Scientist: This site on an HNH endonuclease from Alphaproteobacteria mixes oily side chains with charged ones and exposed backbone. How does a binder cover the greasy parts without stranding polar groups away from water?

The target sequence is MPGHDPALQKHHLLPCQLLSRSCFAAMFETLDARRIGFNDFRRNGLLLPAREEAAQRLALPLHRGPHRTYNQMVIQRVGEIERGWSRLAARSPGLAAETALMRLALLQRALRRRLLDHRRPLRLNRSDRLGKEVDFSELDAMADSLWRATAP

The starting minibinder, of 68 residues, is MSESDWQFIRAFARLYNALLERGEAPKTFKEAFLRNAEKFLPYVKDDEELMRKGFALADYLDEQPWQN

Computed backbone of the complex, before any changes:
Amino acid sequence: MPGHDPALQKHHLLPCQLLSRSCFAAMFETLDARRIGFNDFRRNGLLLPAREEAAQRLALPLHRGPHRTYNQMVIQRVGEIERGWSRLAARSPGLAAETALMRLALLQRALRRRLLDHRRPLRLNRSDRLGKEVDFSELDAMADSLWRATAP
Amino acid sequence: MSESDWQFIRAFARLYNALLERGEAPKTFKEAFLRNAEKFLPYVKDDEELMRKGFALADYLDEQPWQN
């Protein structure tokens, strides 16, 4: 029965642990987490399988526990966004906030596109046998391209 | 789970993800199912099974807490 088996579970694209990290606190307080949409499924949500059979049958990354490598990559990218925000915030607080919000949204979209690419499934945990090693080069290129379009 | 159940779940996930990519996803999974119910007909034998499976899955996902 589809609704009886946790074949798919709701997961955050930007993990909630970001909200507890002190180095991001000033930026997130300024941006307002509701504008980022941490708990808005359409903004920050993803359906991922919780069991190995489901991951295989659905051609999606398996999510059944902490994703240390994934989380570390996201933290690094948010760190780059925060550094940009921090450098601009005192001089141009409105521009800094809107740029950071735009870059976070682009990161969410890039993460979703990469994780849902069933032609190239990702392995989110070292113990998973399905999917390819985590490779974020396409995500970085996409983000760089979009960030270039917003540069002065 | 049967093969048709897996096919139904996969079709649902792919549909909702496509709606997300186009900026057309409704707020709830139930609304997404109702607007697109005909697309799941290949995976069920009749309308009763369609509605039963579609509501069961959509209600489960709408009520499920986030998995961190």

Colleague: The structures all come from a model, and the effects on binding are computed from those interfaces rather than measured. Each mutant is compared with the current lead, initially the starting design.

Scientist: Binder L61, in helix 3, rests against target L47 and hydrogen-bonds through its backbone to target K10. In which direction does L to V at position 61 push predicted binding?

Colleague: Downward. Valine keeps both interactions, while contacts shift elsewhere. Its shorter, beta-branched side chain may fill the space less well and suit the helix less.

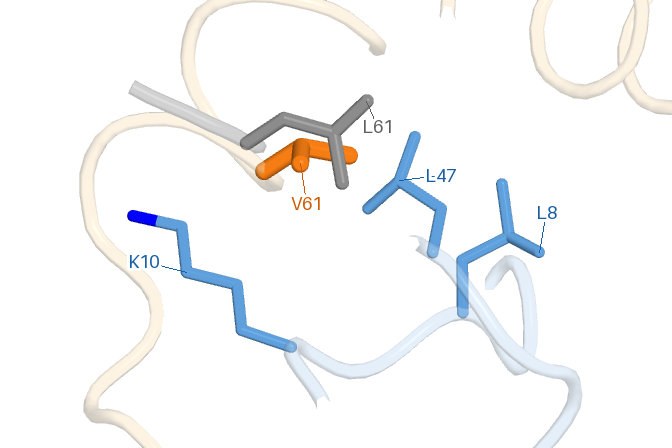
L to V at position 61 beside target L8, K10 and L47, with the old side chain gray, the new one orange and target residues blue. These views use one predicted model apiece and draw its polar contacts as dashes; the description keeps to bonds found in a majority of the models.

Scientist: In helix 1, binder W6 touches target A7, E53, A54, R57 and L58, while binder R10 touches L58 and hydrogen-bonds to R57's backbone. Assume W to H at position 6 and R to K at position 10. Is binding predicted to drop?

Colleague: No, it's predicted to stay level, and the lead stands. Histidine touches only target R57, while lysine preserves arginine's interactions. New contacts elsewhere, with target L47 and L116, may compensate.

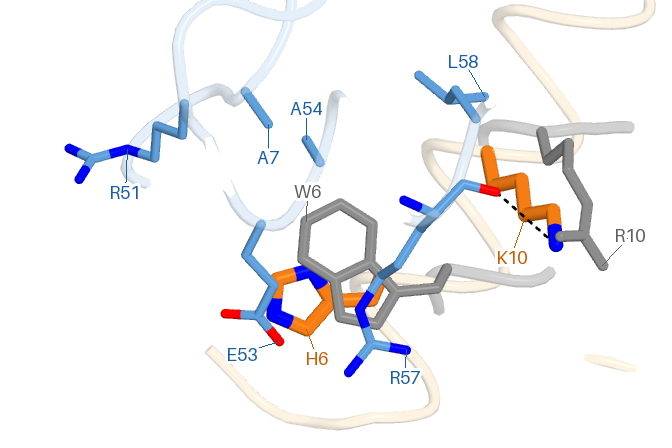
W to H at position 6 and R to K at position 10, near target E53, A54, R57 and L58.

Scientist: Binder loop residue A25 lies against target R42 and hydrogen-bonds to it through the backbone. With A to D at position 25, does the mutant hold on more tightly?

Colleague: Seemingly not; its predicted grip loosens. Aspartate forms a salt bridge with R42, but the backbone bond goes, as does binder R10's bond to target R57. The charge pair probably cannot repay those losses.

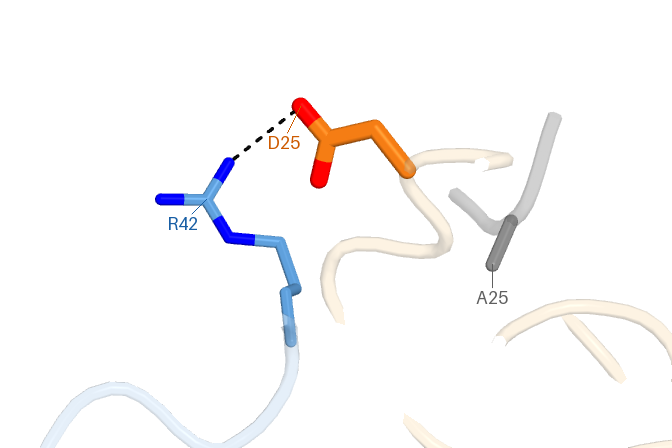
A to D at position 25, beside target R42.

Scientist: Binder W66, also in a loop, touches target H11, H12, N39, D40, F41, N44 and G45. Is W to L at position 66, together with A to Y at position 25 beside target R42, an upgrade or a downgrade?

Colleague: A large predicted downgrade, with no reliable bound arrangement. Tyrosine might crowd R42, or leucine might fit poorly; the pairing leaves the cause open.

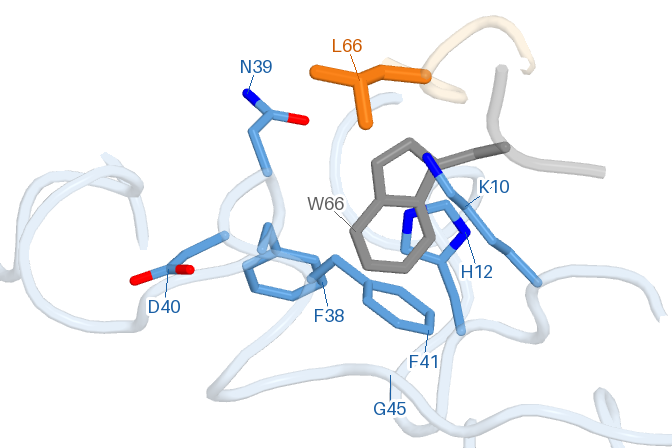
W to L at position 66, near target H12, N39, D40 and F41.

Scientist: Binder L57, in helix 3, only grazes target P2 and G3. Quick check on L to D at position 57: gain, loss, or wash?

Colleague: A predicted loss. Aspartate makes no lasting target contact, and binder Y60 loses target G3. Aspartate is a poor helix former, so it may unsettle this segment.

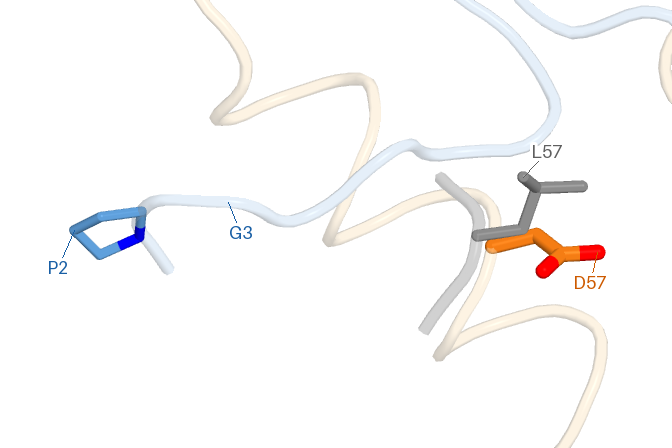
L to D at position 57, near target P2 and G3.

Scientist: Back to binder L61, against target L47 and K10. For L to R at position 61, which way does binding move, if at all?

Colleague: Sharply downward in the prediction, and no convincing complex emerges. A long, charged side chain probably suits this oily spot badly. Taken with valine, that suggests both shape and hydrophobicity matter.

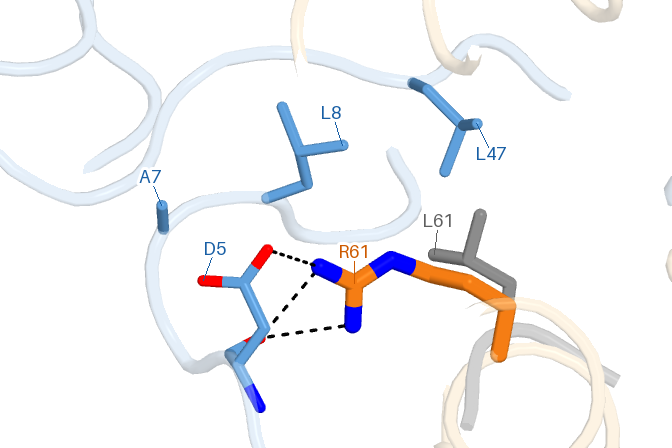
L to R at position 61, near target A7, L8 and L47.

Scientist: Binder W66 occupies the patch around target H12, D40 and F41. Where does W to R at position 66 push predicted binding?

Colleague: Far downward, and the binder cannot be placed with confidence. Despite the acidic D40 nearby, partly burying a charge here may cost too much. The starting design is still the current lead.

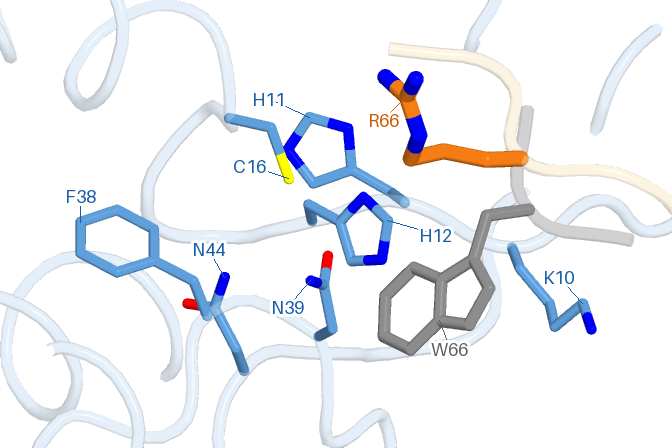
W to R at position 66, near target K10, H11, H12 and N39.

Scientist: Assume instead W to M at position 66, on that same patch. Is binding predicted to drop?

Colleague: No, it's predicted to rise, and this becomes the current lead. Methionine touches target K10, H12, N39 and F41, and binder Q67 gains a backbone-to-backbone hydrogen bond with H12. A flexible, nonpolar side chain may let the neighboring backbone settle closer.

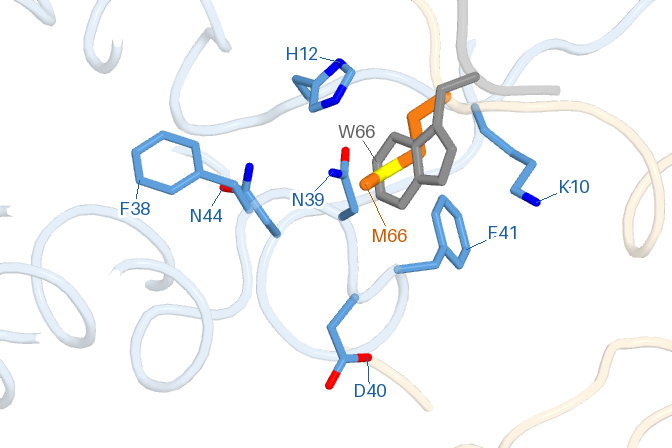
W to M at position 66, near target K10, H12, N39 and F41.

Scientist: Binder W6 now touches target A7, E53, A54 and R57, while binder D62 just brushes target K10. With W to F at position 6 and D to E at position 62, is the hold tighter?

Colleague: Seemingly not; the modelled grip loosens. Phenylalanine meets target A54, R57 and L58 but misses A7 and E53, and glutamate still only skims K10. The smaller ring could matter, but histidine is tolerated in the earlier pair, so neither change can be singled out.

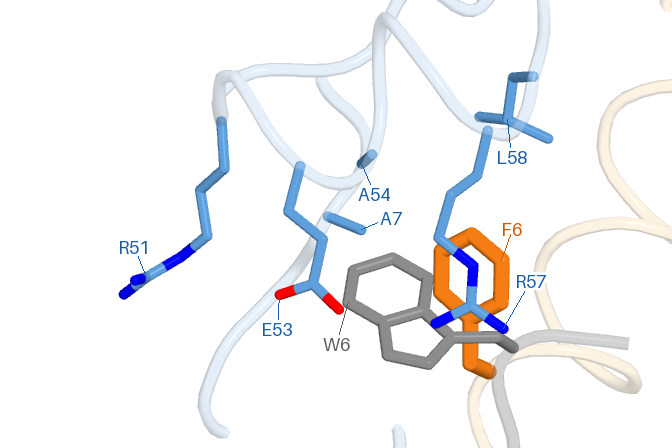
W to F at position 6, near target A7, E53, A54, R57 and L58.

Scientist: Binder I9, in helix 1, leans on target L8. Is I to V at position 9 an upgrade or a downgrade?

Colleague: Neither; a predicted sideways move, so isoleucine stays. Valine still reaches L8, and binder W6 gains a hydrogen bond to target E53. The extra carbon seems dispensable.

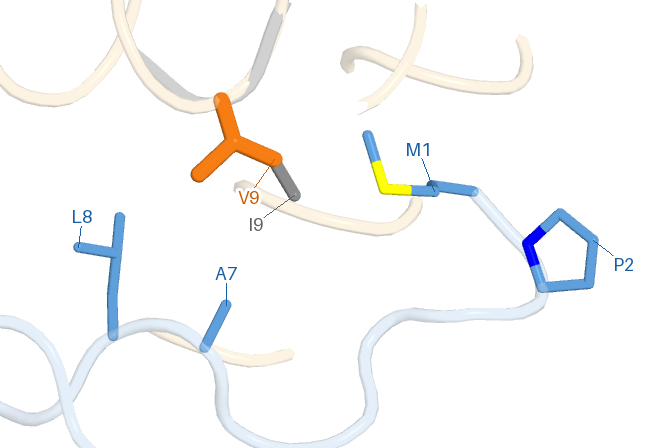
I to V at position 9, near target A7 and L8.

Scientist: Binder loop residue Q67 touches target Q9 and pairs its backbone with those of target K10 and H12. Q to S at position 67: gain, loss, or wash?

Colleague: A predicted wash, so glutamine remains. Serine loses Q9 but still hydrogen-bonds to K10 and H12, which suggests the backbone does most of the work.

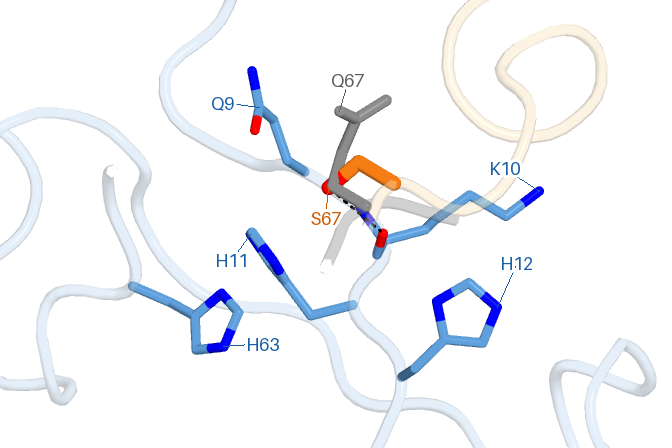
Q to S at position 67, near target Q9, K10 and H12.

Scientist: Binder F29, in helix 2, sits against target K10, F41 and L47. For F to L at position 29, what is the direction of any effect?

Colleague: Upward: predicted binding improves, and L29 joins M66 in the current lead. Leucine keeps F41 and L47 and gives up K10, while binder L61 gains target L8. A smaller hydrophobic group may let the surrounding surfaces fit more closely.

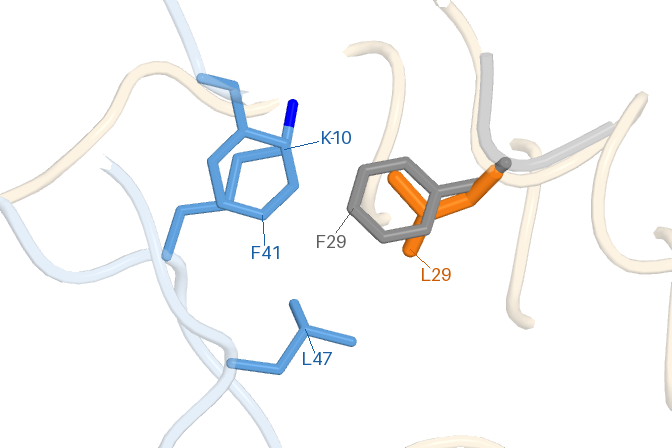
F to L at position 29, near target K10, F41 and L47.

Scientist: In this lead, binder I9 touches target M1, A7 and L8. In which direction does I to V at position 9 push binding now?

Colleague: Nowhere; the prediction stays about level, and isoleucine is kept. Valine touches target L8 and L58. Holding on to L8 may again be enough.

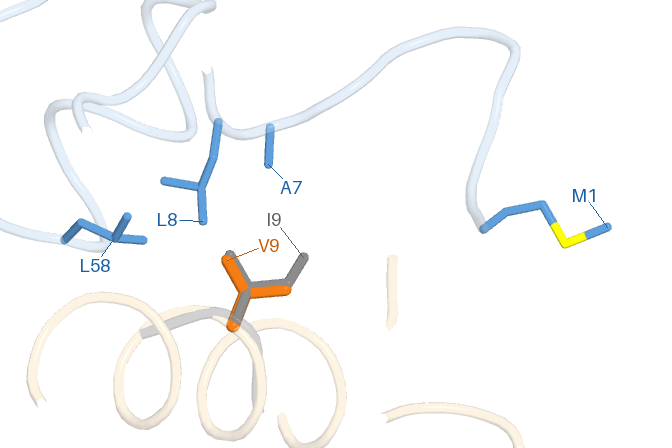
I to V at position 9, near target M1, A7, L8 and L58.

Scientist: Binder L20, in helix 1, lies among target F41, R42, L46 and R112. Assume L to F at position 20. Is binding predicted to drop?

Colleague: Yes, predicted to drop steeply. Phenylalanine retains only F41 and R42, and binder A25 loses its backbone hydrogen bond to R42. The rigid ring probably fits badly and displaces the adjoining loop.

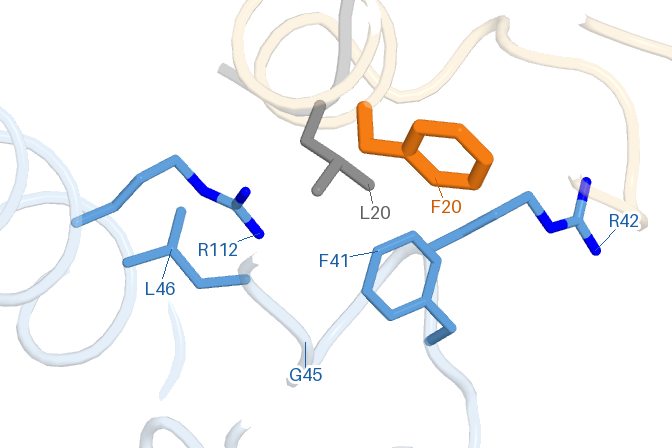
L to F at position 20, near target F41, R42, L46 and R112.

Scientist: Binder D5, in helix 1, touches target M1. With D to P at position 5, does the mutant hold on more tightly?

Colleague: Seemingly not; its computed grip weakens. Proline has no persistent target contact and, lacking a backbone NH, may disturb the start of the helix.

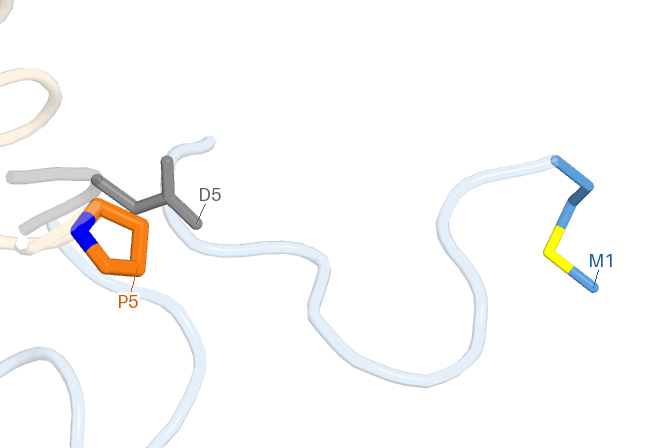
D to P at position 5, near target M1.

Scientist: Binder L41 in helix 2 and D47 in helix 3 have no consistent contact with the target. Are L to R at position 41 and D to R at position 47, together, an upgrade or a downgrade?

Colleague: A predicted upgrade, and both enter the current lead. Neither arginine steadily touches the target, and binder L61 loses target L47, so the contacts don't explain it. Altered charge or folding might contribute, but neither change can take the credit alone.

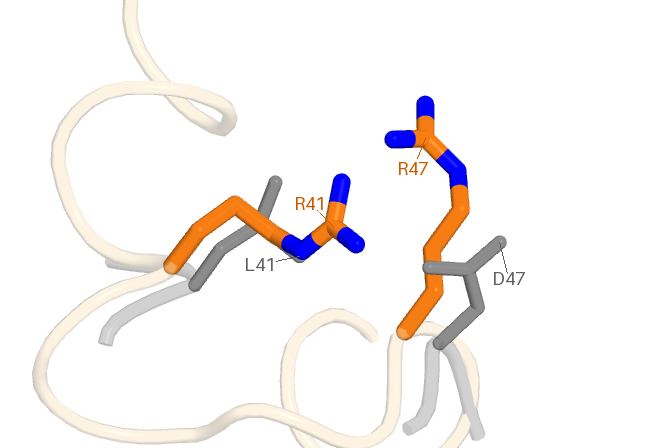
L to R at position 41 and D to R at position 47, with no target residue close enough to draw.

Scientist: Which design comes out best overall?

Colleague: The one carrying L29, R41, R47 and M66. It is predicted to bind far better than the start, with a confidently modelled interface.

Its sequence is MSESDWQFIRAFARLYNALLERGEAPKTLKEAFLRNAEKFRPYVKDREELMRKGFALADYLDEQPMQN

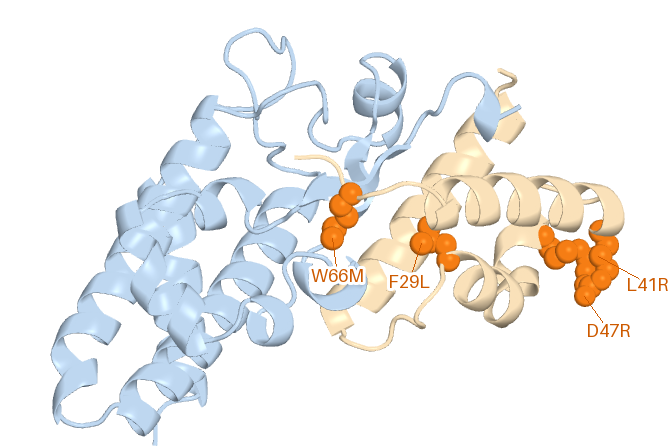
The whole final complex, with the target pale blue, the binder pale orange and side chains that differ from the start as orange spheres.

Scientist: So what does this target want from a binder?

Colleague: The predictions favor nonpolar side chains of moderate size around target L8, F41, L46 and L47, specifically leucines at binder positions 20, 29 and 61. At 66 they favor flexible methionine, beside target H12 and F41. They also appear to favor keeping backbone hydrogen bonds, from binder A25 to target R42 and from binder position 67 to target K10 and H12.

Binder positions 6 and 10 cover the area around target R57, though paired changes leave their separate needs unclear. Position 9 accepts isoleucine or valine, and 67 glutamine or serine. The binder's arginines at 41 and 47 are favored as a pair, for uncertain reasons.

The predictions argue against arginine at binder positions 61 or 66, phenylalanine at 20, valine at 61, aspartate at 25 or 57, and proline at 5. A close fit that preserves backbone bonding seems to count for more here than extra bulk or an added salt bridge.